Designing an antibody Fv against ferredoxin

Our target was ferredoxin: MPKVTFLIDNKTAEAQDGELLREVCQKNDFTLPFGCENGLCGTCLVAIKSGAEHLSPKTDQEKETLDVLMAYEDQRLACQCRVRGGDVTFDLE

We started from this Fv, its chains numbered sequentially and prefixed H: and L:, leaving target residues unprefixed: VH: EVQLVESGGGLVQPGGSLRLSCAASGFTYDRYLDHWVRQAPGKGLEWVAYIGSNSSSTSYADSVKGRFTISADTSKNTAYLQMNSLRAEDTAVYYCARLEIFPGTGYNVLYWGQGTLVTVSS VL: DIQMTQSPSSLSASVGDRVTITCRASQSIGTVLAWYQQKPGKAPKLLIYSASTLQSGVPSRFSGSGSGTDFTLTISSLQPEDFATYYCQQESIFLLTFGQGTKVEIK

In silico complex, binder last:
Amino acid sequence: MPKVTFLIDNKTAEAQDGELLREVCQKNDFTLPFGCENGLCGTCLVAIKSGAEHLSPKTDQEKETLDVLMAYEDQRLACQCRVRGGDVTFDLE
Amino acid sequence: EVQLVESGGGLVQPGGSLRLSCAASGFTYDRYLDHWVRQAPGKGLEWVAYIGSNSSSTSYADSVKGRFTISADTSKNTAYLQMNSLRAEDTAVYYCARLEIFPGTGYNVLYWGQGTLVTVSS
Amino acid sequence: DIQMTQSPSSLSASVGDRVTITCRASQSIGTVLAWYQQKPGKAPKLLIYSASTLQSGVPSRFSGSGSGTDFTLTISSLQPEDFATYYCQQESIFLLTFGQGTKVEIK
């Protein structure tokens, strides 16, 4: 099962393959805040430290929002991510 | 002690042009969007356009596309709205508003200027 | 696009009244909603952000509640300085989508 690590919390949780990262975070009480959950607000912006290839591709809405946020290449909106096929480690920055 | 000051409003005939300026002072944070929001007399607030602090991310309301152009000079901490082909329905107070974005905090901060009046009338 | 619908569009009230204004989003927006107060000739002033968090310097008679699609601004005891127009706003970073406003007038 994929393992998801949030460095700020120093916490790792198991995810079902294809599970929404938001749901993994919320089920396991990660401290990452979520706002609109539709990729429109940027509240859930994170930096992927490792395992970016184990996240679903960016959605069109996510790409638009990331561009507006002037996000770095390693940044994603967590509410738009599904975990698949391996482990992921992320941080706020 | 942050401040946004709009200027450039005035009376113009239909089909005319105006350029609005939004001068920012006291701001030190570098991740933001500058918005223009307008309010026609007796009406609500209508978003017009934004430009990102990267000076390349822009968007416009459908009602102004092709007629208005937003730009910025970050060295002067100033955003601009070039308004061409003005119509009577563009008559409004134009506010600039700066949205500072703090990802991962659940907290974004929107600052408003005092507004500048644009009147489009024969 | 998400539309914000406020109710009522206007109301008349007396000093001391409890006032309730509602805002409905056309889709769920979680808690990403702000409330603004605007007086004639002035820019909007932030009252509430994140649906329920009171902005610094705003009197405690103002409160906000709700999540998802239905949100409420409450003024527990209306004061003379509270006669104004109130707007809800979705806190999308690039779409400053406002409700149509609620005018609170003296009865």

Every structure and outcome here was predicted by computer, and none was measured.

Round 1 made the replacements H:N108P, L:S92T and L:F94E, and the model suggested that they raised affinity. In CDR-L3, L:T92, with its extra methyl group, settled against L40, which serine had only brushed. L:E94 gave up the phenylalanine's contacts with L40, T65 and V68 and sat near the like-charged E64, while H:P108 lost a faint touch on C41. These contacts hardly explained the gain, but all three replacements were carried forward.

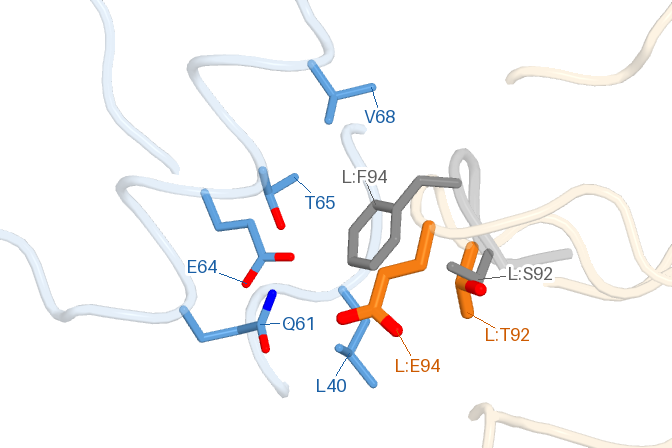
L:F94E and L:S92T near L40, E64, T65 and V68, with old side chains gray, new ones orange and target residues blue. Here and below, any dashes link polar atoms that lie close in one sampled model; the text counts only contacts that most of the models share.

Round 2 tried H:G52N and H:Y107L. Judged against the best design so far, the predicted hold was neither firmer nor looser. In CDR-H2, where glycine had grazed M70, asparagine leaned on it and hydrogen-bonded to the backbone of D67 and V68. In CDR-H3, leucine traded the tyrosine's hydrogen bond to G42 for contact with C41. Gains and losses may have cancelled, and the pair was set aside.

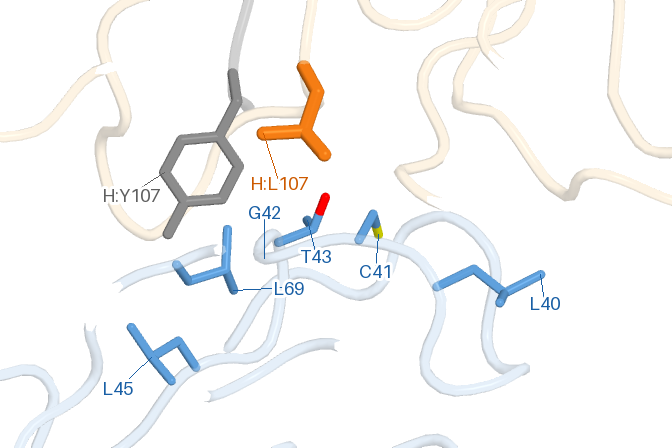
H:Y107L near C41, G42, T43 and L69.

Round 3 combined H:P103S, H:G104R, L:I29M and L:T92E, a variant expected to finish far behind if tested. H:S103 lost the proline's contact with E93, and H:R104 lost the glycine's light touches around T43. The light-chain positions kept their neighbors, C36 and L40, so the altered tip of CDR-H3 was a plausible cause.

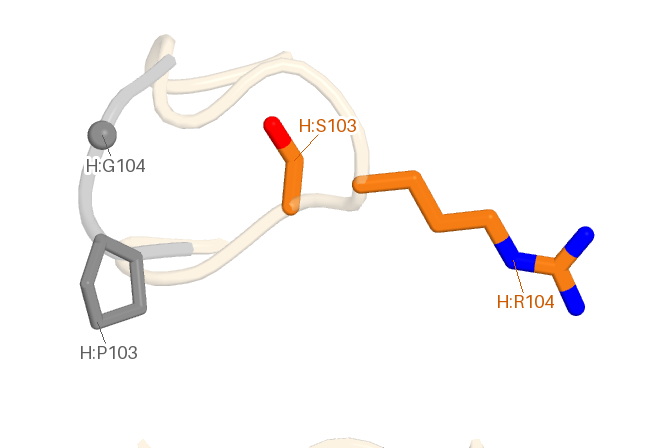
H:G104R and H:P103S, with the old binder laid onto the new pose.

Round 4 paired H:G52N with L:V32T, and the model put affinity far lower. Valine in CDR-L1 had rested on G35 and C41, but the variant could not be placed reliably, so its contacts were unknown. Since the asparagine had been tolerated in round 2, suspicion fell tentatively on the more polar threonine.

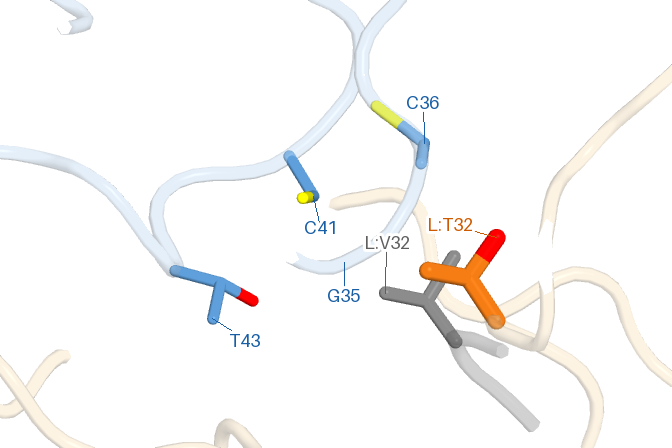
L:V32T near G35, C36, C41 and T43.

In round 5, H:S53P and L:I29V gave a much looser predicted hold. Proline pressed more closely on M70 than serine had, while H:N54 lost its contact there. L:V29, like the isoleucine, only skimmed the target near C36. Proline may have constrained CDR-H2 unfavorably, though the contacts changed little for so large a drop.

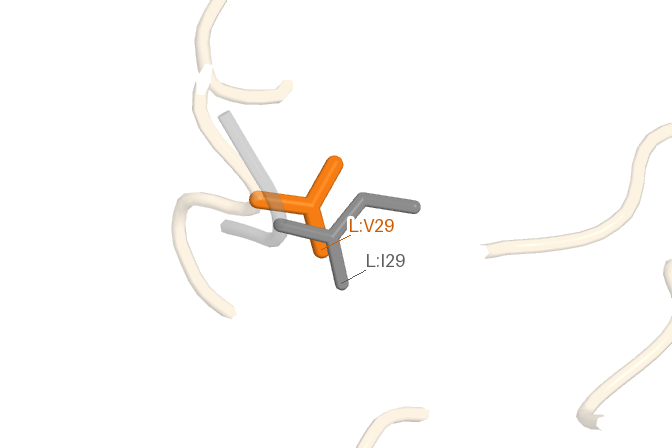
L:I29V in close-up.

Round 6 brought together H:G52N, H:S53G, H:S57K and H:Y107L, and this variant was expected to come out ahead. H:N52 again bonded to the backbone of D67 and V68, H:L107 lay against C41 and L69, and H:G53 still grazed M70. Lysine reached where the short serine had not, lying along E64, D67 and V68 and forming a salt bridge with E64. Only H:S53G and H:S57K distinguished this from round 2, making a positive charge beside the acidic helix a likely contributor. All four were kept.

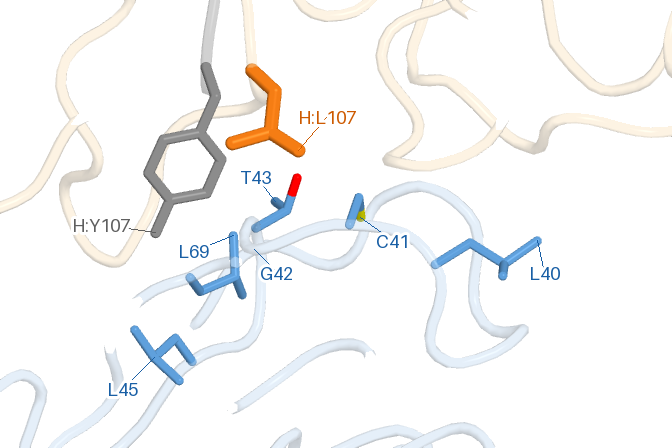
H:Y107L among L40, C41, G42, T43, L45 and L69.

Round 7 introduced H:N52L and H:G106T, which left modelled affinity far lower. Leucine still met M70, but its side chain could not hydrogen-bond to D67 and V68. Nearby, H:Y50 let go of V68 and H:N54 of M70. H:T106 brushed T43 just as glycine had, so losing the asparagine seemed the likelier cause.

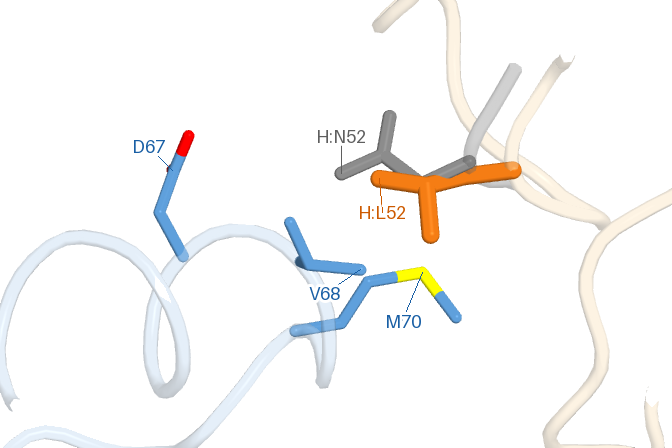
H:N52L near D67, V68 and M70.

Round 8 tried H:S56K, H:L107F and L:E94Y, and the computed grip was much looser than that of the best design so far. Tyrosine exchanged the glutamate's contact with L40 for a hydrogen bond to Q61. H:K56 lost a slight touch on D67, and H:F107 lost the leucine's contacts with C41 and L69. H:N52 also lost its bond to D67, and together these losses probably outweighed the new bond.

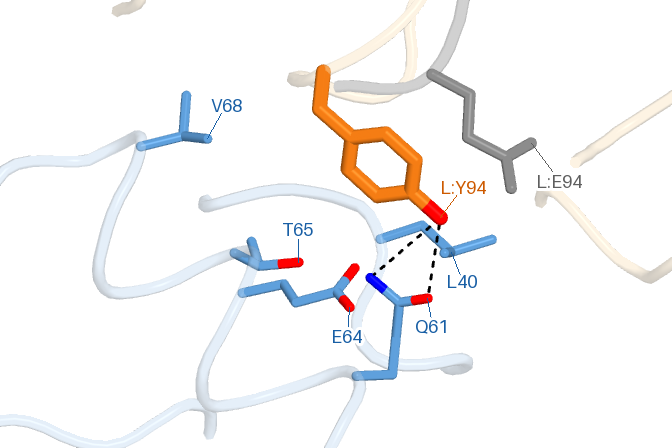
L:E94Y near L40, Q61 and E64.

Round 9 made H:Y29S, H:K57S, L:V32T and L:T92N, a combination predicted to trail far behind. No trustworthy complex emerged. H:Y29 had made no lasting contact, but the other positions had supplied the E64 salt bridge and contacts with G35, C36, L40 and C41. Disturbing both patches at once may have been too much.

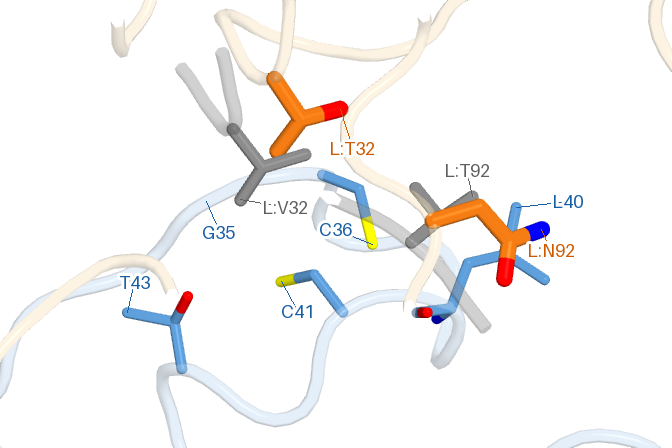
L:V32T and L:T92N near G35, C36, L40 and C41.

Round 10 paired H:V109M with L:E91Q, and the model suggested higher affinity. Neither valine nor methionine engaged the target steadily, and glutamine grazed C41 just as glutamate had. The contacts offered no explanation, though an indirect effect on the loops was possible. Both replacements were carried forward.

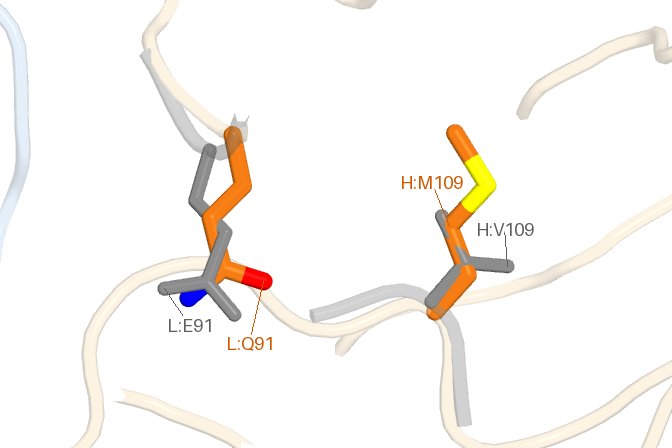
L:E91Q and H:V109M in close-up.

In round 11, H:F102E and L:V32T loosened the predicted hold. Glutamate lost the phenylalanine's faint contact with G42. Threonine, similar in shape to valine, kept G35, C36 and C41, so it could fit this site. Elsewhere, H:N52 lost its bond to D67, H:P103 left L92, and H:R31 moved from Y72 toward L69. Neither replacement could be singled out.

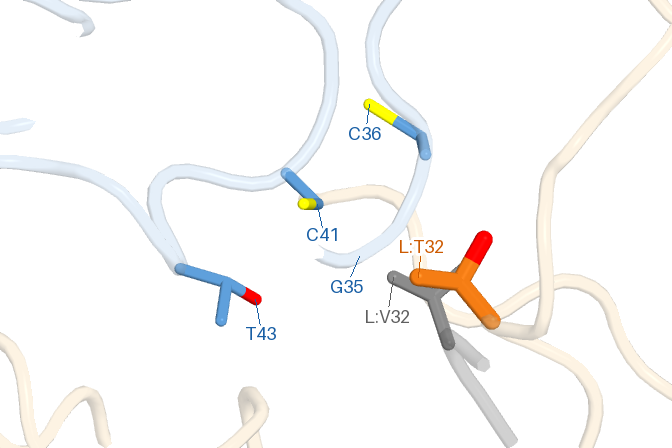
L:V32T beside G35, C36 and C41.

Round 12 combined H:K57Y, H:F102R, H:G104R and L:T92N, and was expected to fall far behind in a test. Tyrosine stayed on D67 and V68 but could not keep the E64 salt bridge. H:R104 formed one with E93, at the expense of the glycine's backbone hydrogen bond with T43. H:R102 lost its touch on G42, while L:N92 retained L40. The new charge pair apparently did not make up for the losses.

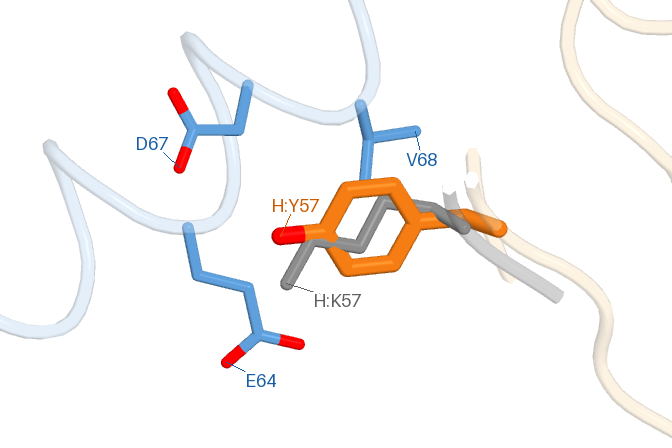
H:K57Y near E64, D67 and V68.

Round 13 tried H:N54V, L:T92F and L:I93A, and modelled affinity fell sharply, with no dependable pose. Previously, H:N54 had touched M70, L:T92 had touched L40, and L:I93 had spanned L40, T65 and V68. Alanine was probably too short to span that surface, though the other replacements may also have mattered.

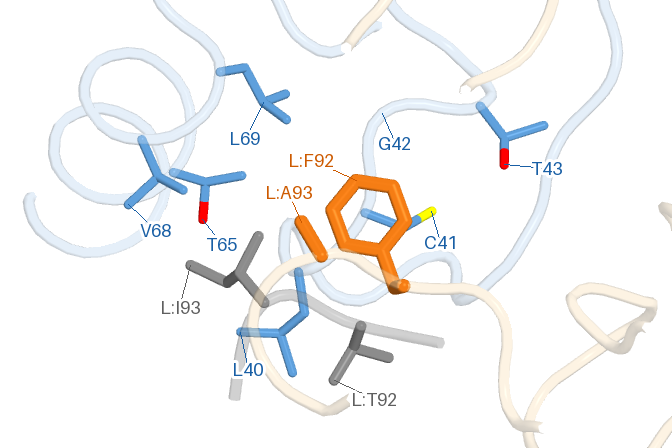
L:I93A and L:T92F near L40, T65 and V68, with the variant laid onto the earlier design's pose.

Round 14 made H:T105I and H:L110D, and the predicted hold was about as firm as before. Isoleucine lost a marginal contact with T43, and neither leucine nor aspartate had a steady partner on the target. Both positions seemed peripheral, and the best design so far stood.

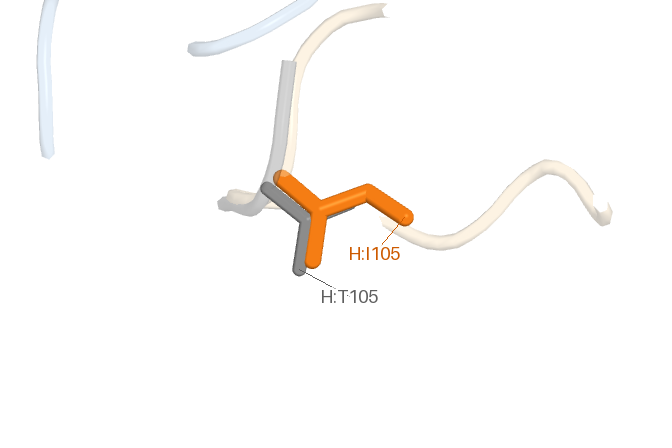
H:T105I in close-up.

Round 15 introduced H:D30F, H:G104M and H:G106S, a variant expected to come out behind. Methionine kept the backbone bond with T43 and reached L32, P33 and L92 on the target. Serine turned a light touch on T43 into a hydrogen bond, and H:F30 only skimmed M70 and Y72. However, H:R31 lost its M70 bond and Y72 contact, and H:N52 its D67 bond, which may have cost more than the additions gained.

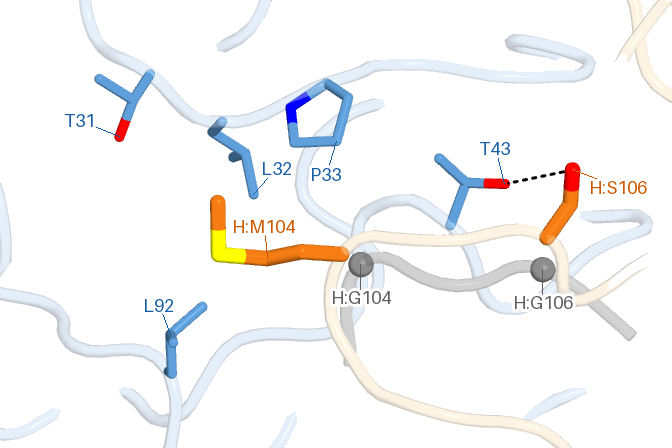
H:G104M and H:G106S near the target's L32, P33, T43 and L92.

Round 16 tried H:R31N, H:G106S and L:G30L, and the model indicated far lower affinity, without settling on a pose. In CDR-H1, arginine had rested on Y72 and hydrogen-bonded to Q75 and the M70 backbone, a reach asparagine probably lacked. The glycines had only grazed T43 and G35, but replacing them could have reshaped their loops.

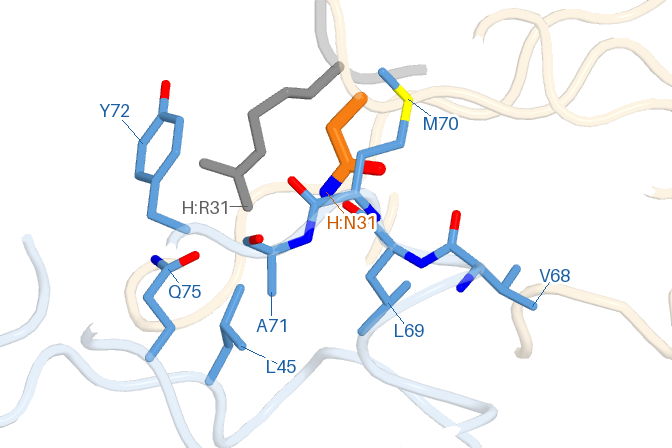
H:R31N near M70, Y72 and Q75, with the variant laid onto the earlier design's pose.

In round 17, H:L33I, H:F102M and H:G104L gave a far looser computed hold. H:I33 stayed on V68, but H:M102 lost its touch on G42, and H:L104 lost the T43 backbone bond and merely brushed E93. The binder shifted, giving up the E64 salt bridge and the bond from H:N52 to D67. Extra bulk at the tip of CDR-H3 may have contributed.

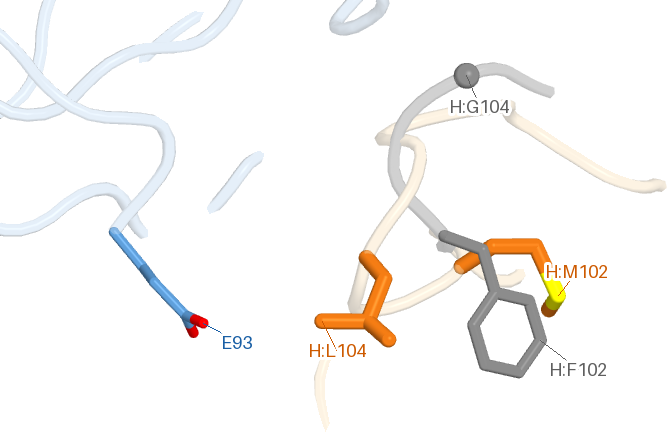
H:G104L and H:F102M with E93, the old binder laid onto the new pose.

The best design overall came from round 10 and was predicted to bind far better than the start. It carried H:G52N, H:S53G, H:S57K, H:Y107L, H:N108P, H:V109M, L:E91Q, L:S92T and L:F94E.

Its sequence was: VH: EVQLVESGGGLVQPGGSLRLSCAASGFTYDRYLDHWVRQAPGKGLEWVAYINGNSSKTSYADSVKGRFTISADTSKNTAYLQMNSLRAEDTAVYYCARLEIFPGTGLPMLYWGQGTLVTVSS VL: DIQMTQSPSSLSASVGDRVTITCRASQSIGTVLAWYQQKPGKAPKLLIYSASTLQSGVPSRFSGSGSGTDFTLTISSLQPEDFATYYCQQQTIELLTFGQGTKVEIK

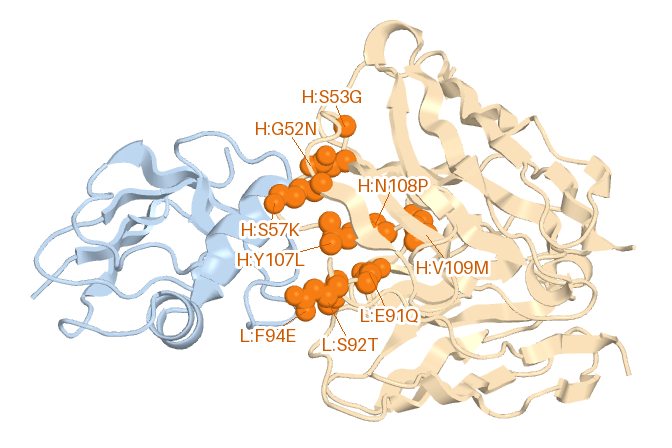
The final complex, with ferredoxin pale blue, the binder pale orange and side chains that differ from the start as orange spheres.

So what did ferredoxin want from a binder? Along the stretch from E64 to M70, the predictions favored a long positive side chain at H:K57, an amide at H:N52 to bond with the backbone, and nonpolar surfaces at H:L33, H:Y50 and H:I101 over V68 and L69. H:N54 met M70, and the long H:R31 reached M70, Y72 and Q75.

On the loop from F34 to T43, they favored modest aliphatic side chains at L:V32, H:L107 and L:I93, with L:T92 and L:E94 against L40. Hydrogen bonds to the target's backbone came from L:T31 at F34, L:I93 at L40 and H:G104 at T43, while H:P103 covered L45 and L92.

The predictions argued against enlarging H:G104, making L:V32 polar, or giving up H:R31, H:N52, H:K57 or L:I93, although each of those changes was tried only alongside others. Above all, they favored preserving this network of contacts over adding new ones at its expense.